User: The target is a PqqD family protein from a Candidatus Aenigmatarchaeota archaeon, and the binder is a nanobody. What is the site like?

Target sequence: MENEFLMKRPLKASSLKVIEYIGGLYATFDGERYWRLEKWAWEILKLCDGKKSVAEIARIIAEDVQMSFEETIKGLKPILEEFEKAGFIKYV

Starting nanobody: QLQLVESGGGLVQAGGSLRLSCTASGRTDYMGWFRQGPGKEREFVARIRWSDGSTYYADSVKGRFTISRDNAKNTLYLQMNSLKSEDTAVYYCAADDVERSVAFIELLSWGKGTRVTVSS

The predicted pose of the binder on its target:
Amino acid sequence: MENEFLMKRPLKASSLKVIEYIGGLYATFDGERYWRLEKWAWEILKLCDGKKSVAEIARIIAEDVQMSFEETIKGLKPILEEFEKAGFIKYV
Amino acid sequence: QLQLVESGGGLVQAGGSLRLSCTASGRTDYMGWFRQGPGKEREFVARIRWSDGSTYYADSVKGRFTISRDNAKNTLYLQMNSLKSEDTAVYYCAADDVERSVAFIELLSWGKGTRVTVSS
Repeated sequence: MENEFLMKRPLKASSLKVIEYIGGLYATFDGERYWRLEKWAWEILKLCDGKKSVAEIARIIAEDVQMSFEETIKGLKPILEEFEKAGFIKYV
Repeated sequence: QLQLVESGGGLVQAGGSLRLSCTASGRTDYMGWFRQGPGKEREFVARIRWSDGSTYYADSVKGRFTISRDNAKNTLYLQMNSLKSEDTAVYYCAADDVERSVAFIELLSWGKGTRVTVSS
């Protein structure tokens, strides 16, 4: 049961700068370490506003990509874990 | 661990051309160029996917700059034509450091940069 995870509210770090280019996205906290992001990953990160729960984010994604809620949660969980590991999000 | 060495920078008149080179110490998925002008933030210029050679350009350089690669030498090139004063910057080679990357979030390794100055 993932009820506790579904109720968490991820918040993108305010110090993270994301630089958008045609065909690519780059993120940095300090202008020295950079990550290259996939466009779909940035779309998920933009939903992490500290107000939407993981469940609410998953419903938005599921509708957009026409997948079941359960499949979306299974895919979303490792993505959010990697964002947290990198410091891109925290849960509020 | 991935090391990148740029060369080819210099002083050039507006309208002129330069070719930058960058040699990588190992394999990578993407390589590209960023630049940082005086008093400006570092900005993306161009990148290439190493596996299939597909390219991407910033709008400000499209049609004037060409990125290319030599797979055998692990070397990236940036041909810069029709140079303008606003192209004056330190140009940095960047590449995905696949050994230190998190899945779908690729940590970049950087060179030390090569200076390009475009005079009027």

Advisor: With each chain numbered sequentially, rather than by an antibody scheme, the site spans target strands carrying Y21, Y26 and Y34 through L37, helices carrying W40, P78, I79, E82 and F83, and loop residues such as G23, E38 and F88. It mixes aromatic surface with charges, including R36. Every structure here, and every gain or loss in binding, is a computational estimate rather than a measurement.

User: What does the first step, F104R with L107I, do to the nanobody?

Advisor: It is predicted to impair binding. At the start, F104 rests against the target's W40, I79 and E82, and L107 against its W35. The variant has no reliable pose. Arginine may suit that largely nonpolar patch poorly, but either swap could be responsible.

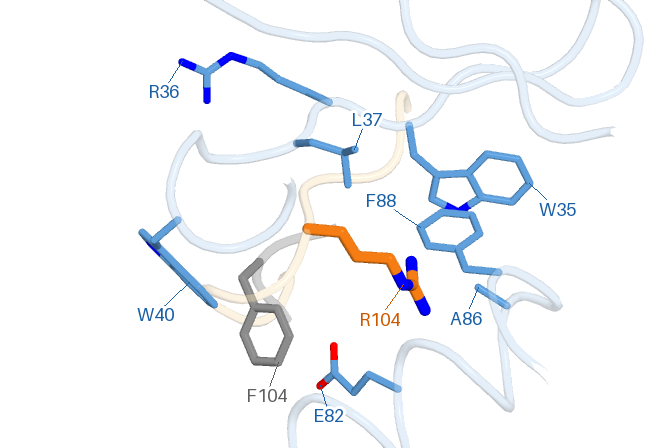
F104R near target W40 and E82, with the old side chain gray, the new one orange and target residues blue. Only one of the repeated predictions is pictured each time, with dashes for its possible hydrogen bonds; the text goes by what most predictions agree on, which may be fewer bonds.

User: And I105D with L108I?

Advisor: This pair is also predicted to impair binding. Binder I105 sits among the target's W35, L37, E82, F83 and F88, while L108 lies against target Y26 and Y34. The new contacts are uncertain, though burying aspartate among hydrophobic groups and beside a glutamate is plausibly costly.

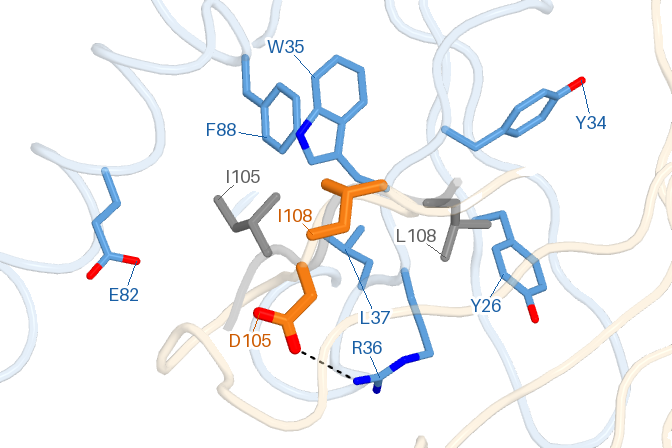
I105D and L108I with target Y26, Y34, W35, L37 and E82.

User: What about Y30V?

Advisor: Relative to the start, it is predicted to impair binding. The tyrosine leans on target R36, and the valine variant cannot be placed with confidence. In this setting, the ring may help support the arginine.

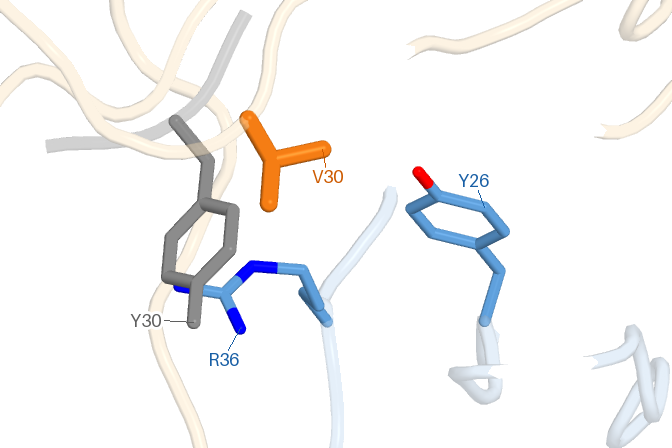
Y30V beside target Y26 and R36.

User: How does D96T fare?

Advisor: The prediction is impaired binding. Binder D96 forms a salt bridge with target R36. No dependable structure emerges with threonine, but a neutral side chain cannot supply that charge pairing.

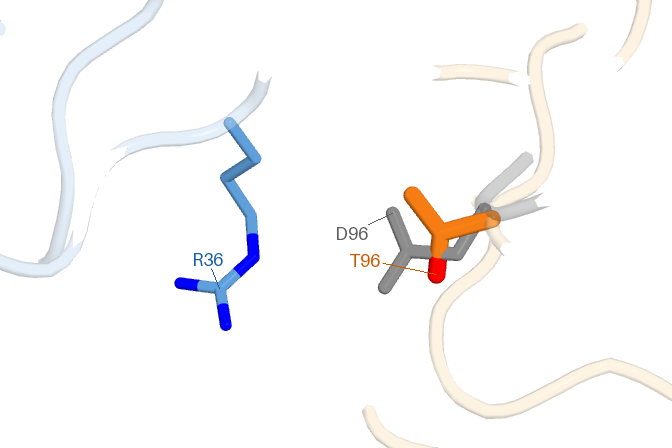
D96T beside target R36.

User: What happens with L108F?

Advisor: That swap is predicted to impair binding. L108 touches the target's Y26 and Y34 and makes a backbone-to-backbone hydrogen bond with the latter. The variant's placement is unresolved; perhaps a rigid ring is too bulky where the two backbones meet.

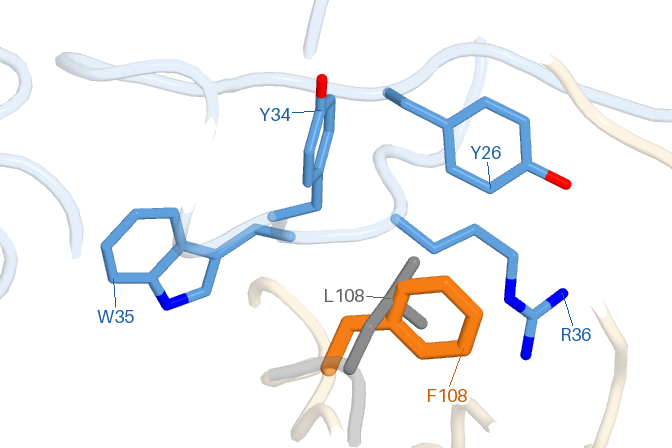
L108F near target Y26 and Y34.

User: And D96Q?

Advisor: Like threonine, glutamine is predicted to impair binding, and it leaves the pose uncertain. It can form hydrogen bonds but has no charge, which suggests that aspartate's salt bridge to target R36 matters more than polarity alone.

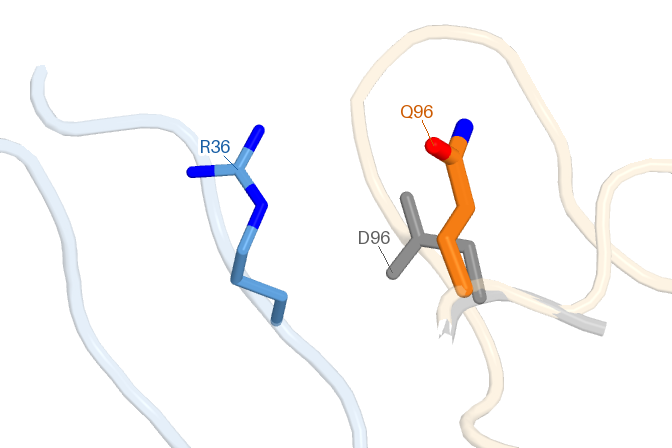
D96Q beside target R36.

User: What does I105K do?

Advisor: Binding is predicted to be impaired. Isoleucine nestles against the target's W35, L37, F83 and F88, whereas lysine yields no trustworthy arrangement. Target E82 offers an opposite charge, but that probably cannot repay the cost of stripping water from lysine.

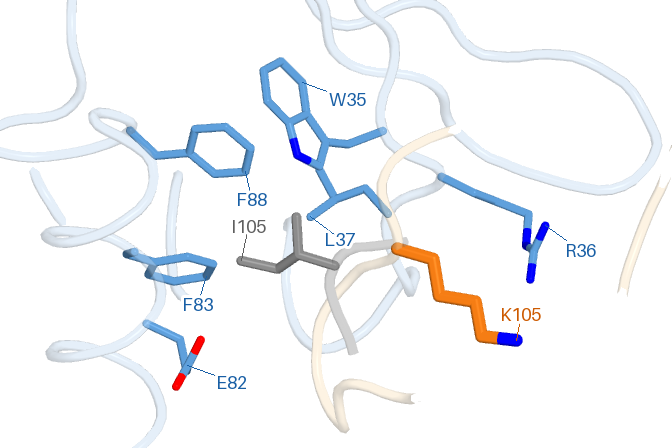
I105K among target W35, L37, E82, F83 and F88.

User: How about R47K with Y56W?

Advisor: Together they are predicted to impair binding. Binder R47 hydrogen-bonds to the backbone of target G23, a residue that binder Y56 also touches. The variant's contacts are unknown. Lysine might lose that bond while keeping a positive charge near target R36, or tryptophan might crowd the loop.

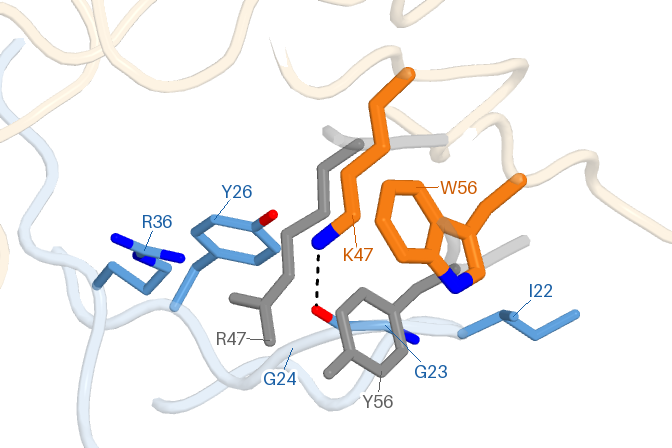
R47K and Y56W near target I22, G23 and R36.

User: And F104L?

Advisor: This step is predicted to impair binding. Phenylalanine spans the target's W40, I79 and E82, and no convincing pose is found with leucine. Hydrophobicity alone seems insufficient, so the ring's breadth or flat face probably matters.

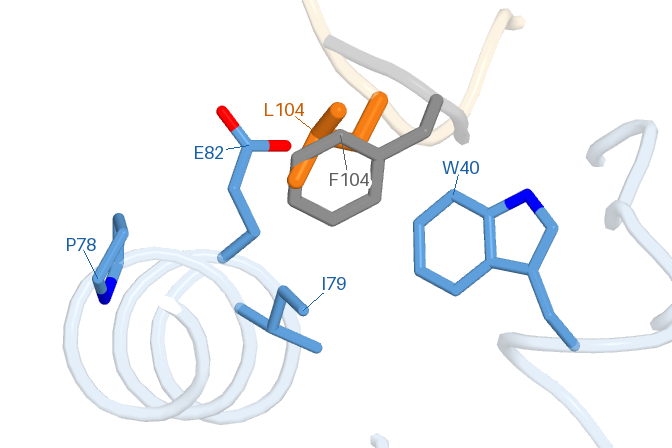
F104L with target W40, P78, I79 and E82.

User: What about Y56R with F104D?

Advisor: Impaired binding is predicted, so the starting design remains the current lead. The swaps remove the rings that meet target G23 and the target's W40 patch, leaving no reliable pose. Aspartate near target E82 could be repelled, although its effect cannot be separated from the arginine's.

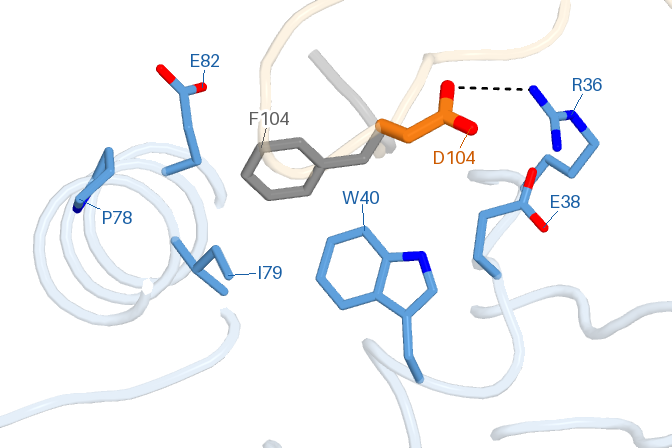
F104D near target W40, I79 and E82.

User: What comes of R47V with I105V?

Advisor: This pair is predicted to improve binding and becomes the current lead. Binder R47 bonds to target G23 but sits near the like-charged target R36; V47 instead rests on target Y21. V105 leaves isoleucine's hydrophobic cluster to lie against target R36 and pair with its backbone.

The pose shifts, adding contacts with the target's Y21 and Y34, while binder F104 leaves target W40 and I79 and binder F44 loses its hydrogen bond to Y21. Relief of charge repulsion may contribute, but this step isolates neither swap.

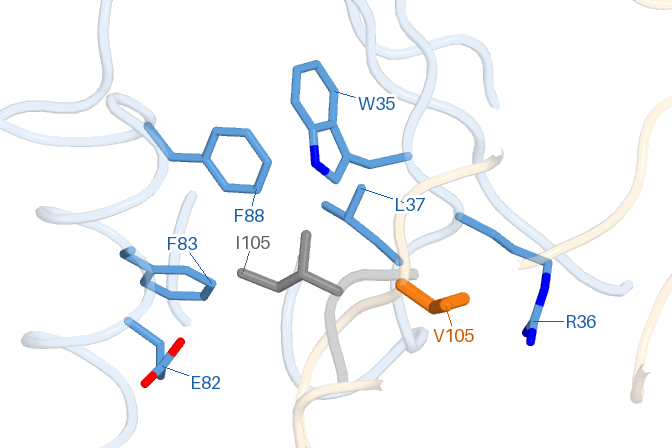
I105V with target W35, R36, L37, F83 and F88.

User: On that lead, what do Y30V and E106Y do?

Advisor: They are predicted to improve binding, and both carry forward. V30 touches target R36, as tyrosine does. Binder E106 has a salt bridge to target R33 and touches W35; Y106 instead pairs with the backbone of target R36, lies against R36 and E38, and hydrogen-bonds to E38.

The pose moves again. Binder R49 gains a salt bridge to target E38, though it also nears the positive R36, and binder V102 reaches target E82. Binder A103 loses its contacts with target E38 and W40. Since Y30V alone is unfavorable in the starting design, either E106Y outweighs it or its effect depends on its surroundings.

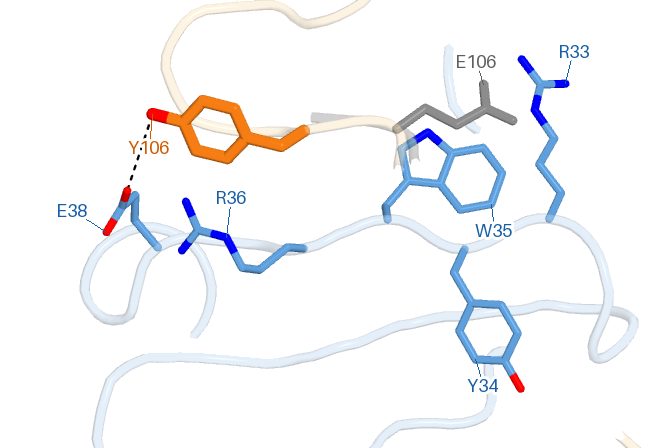
E106Y with target R33, W35, R36 and E38.

User: How does D96Y compare?

Advisor: It is predicted to impair binding severely. The current lead retains the salt bridge from D96 to target R36, and the variant cannot be reliably positioned. Lost charge would explain all three replacements here, with tyrosine's bulk possibly adding to the cost.

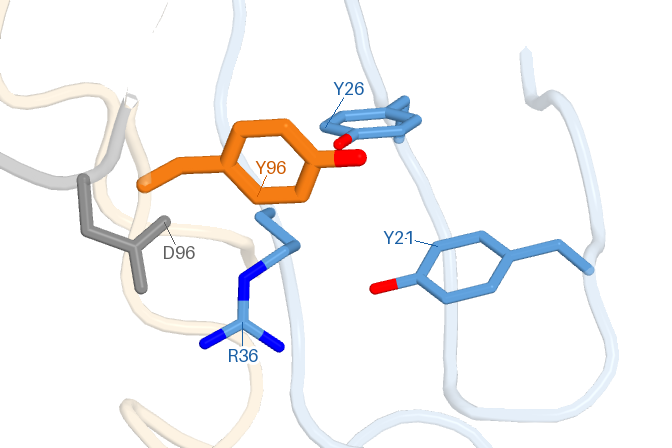
D96Y laid onto the earlier design's pose, with target Y21, Y26 and R36.

User: And Y106N with L107N?

Advisor: These are predicted to impair binding greatly. In the current lead, Y106 covers target R36 and E38, and L107 covers target R33 and W35. The new arrangement is uncertain, but two small polar side chains would probably offer much less packing along this strand.

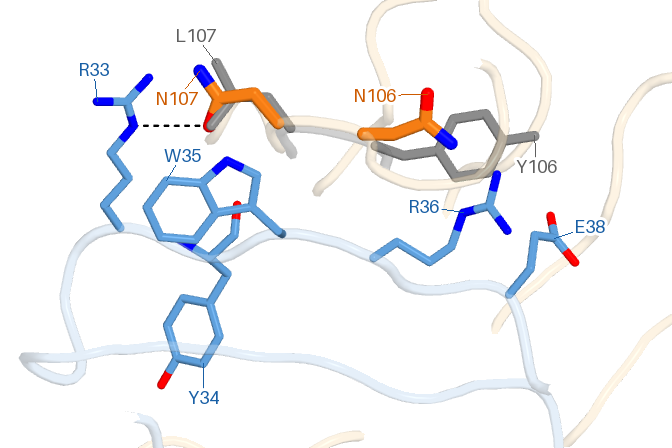
Y106N and L107N along target R33, W35, R36 and E38.

User: What does V102S do?

Advisor: Serine is predicted to improve binding and joins the current lead. Valine only touches target E82, whereas serine keeps the contact and adds a hydrogen bond. A hydroxyl is a natural partner for a carboxylate, which may explain the gain.

Elsewhere, binder F44 trades target I19 for Y21, binder F104 trades target F83 for P78, and binder Y106 loses contact with target E38.

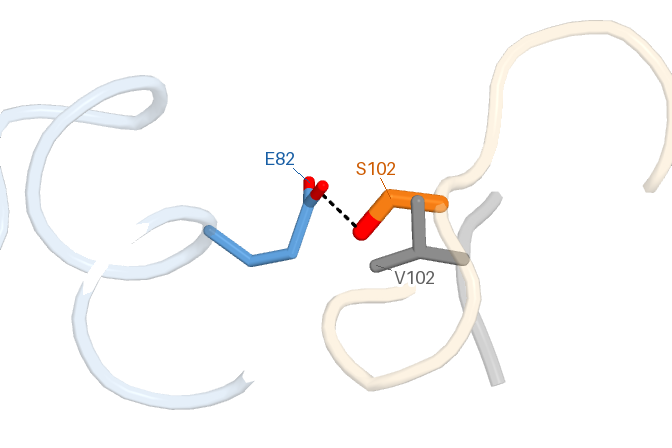
V102S beside target E82.

User: What about V105D with Y106E?

Advisor: A large impairment of binding is predicted. Binder V105 now sits against the target's W35, F83 and F88, and Y106 against its R36. No credible pose emerges for the variant. Aspartate among those rings is a likely liability, consistent with the other charged swaps at 105, though losing the tyrosine may also count.

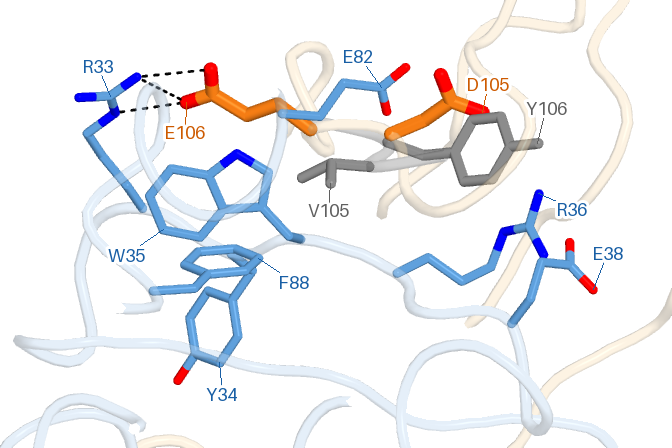
V105D and Y106E with target W35, R36, E82 and F88.

User: And V47R?

Advisor: Restoring arginine is predicted to impair binding. It regains the hydrogen bond to target G23 but again sits close to target R36, and binder positions 47 and 56 both lose contact with target Y21. Repulsion and lost packing appear to outweigh that bond and the added contacts with target L37 and E38.

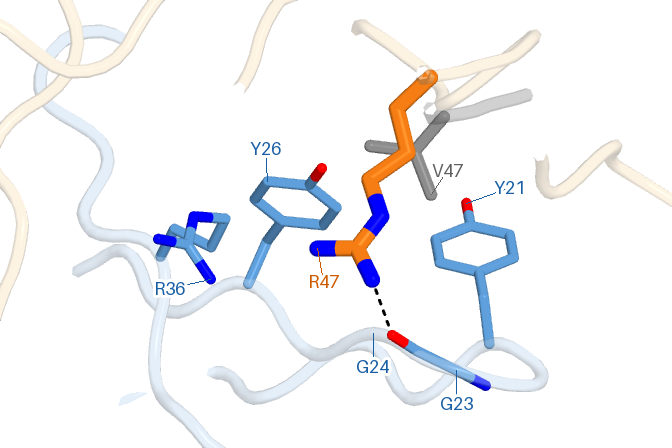
V47R with target Y21, G23 and R36.

User: What happens with V30Y?

Advisor: This swap is predicted to impair binding. Both residues touch target R36, so that contact does not explain it. Binder R49 loses its salt bridge to target E38, and binder F104 its contact with target P78. Those losses may outweigh new contacts with target Y34 and E38 and the easing of R49's repulsion. The preference at 30 is opposite to that in the starting design, so it seems to depend on context.

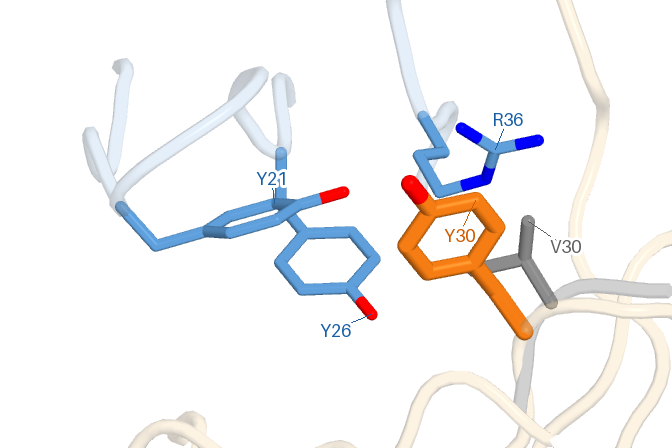
V30Y with target Y21, Y26 and R36.

User: Which design ranks highest overall?

Advisor: The one carrying Y30V, R47V, V102S, I105V and E106Y. Together these are predicted to improve binding greatly over the start, with moderate confidence in the modelled interface.

Final nanobody: QLQLVESGGGLVQAGGSLRLSCTASGRTDVMGWFRQGPGKEREFVAVIRWSDGSTYYADSVKGRFTISRDNAKNTLYLQMNSLKSEDTAVYYCAADDVERSSAFVYLLSWGKGTRVTVSS

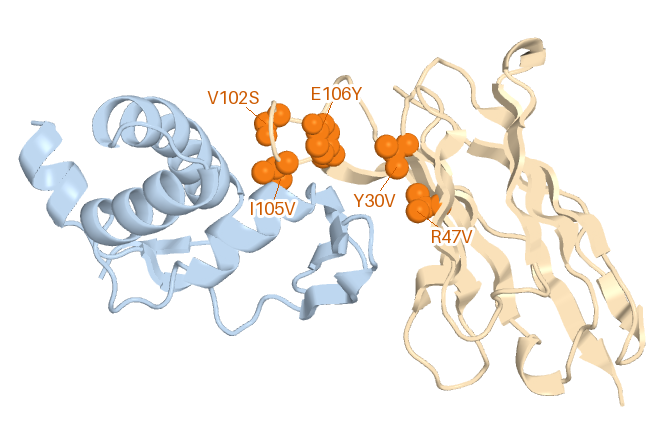
The final complex, with the target pale blue, the binder pale orange and side chains that differ from the start as orange spheres.

User: What does this target want from a binder?

Advisor: The predictions favor hydrophobic coverage with a few well-placed polar partners. On the binder, that means phenylalanine at 104 against target W40 and I79, a compact nonpolar residue at 105 against target W35, F83 and F88, and leucines at 107 and 108 along the aromatic strand surface. Binder Y106 and L108 pair with the backbones of target R36 and Y34, although tyrosine's own benefit is never isolated.

They also favor aspartate at 96 for target R36, serine at 102 for target E82, and valine at 47 for target Y21. Valine at 30 is preferred only in the later setting. They argue against charge at 104 or 105, leucine at 104, a neutral residue at 96, phenylalanine at 108, and a positive side chain at 47 near the target's R36.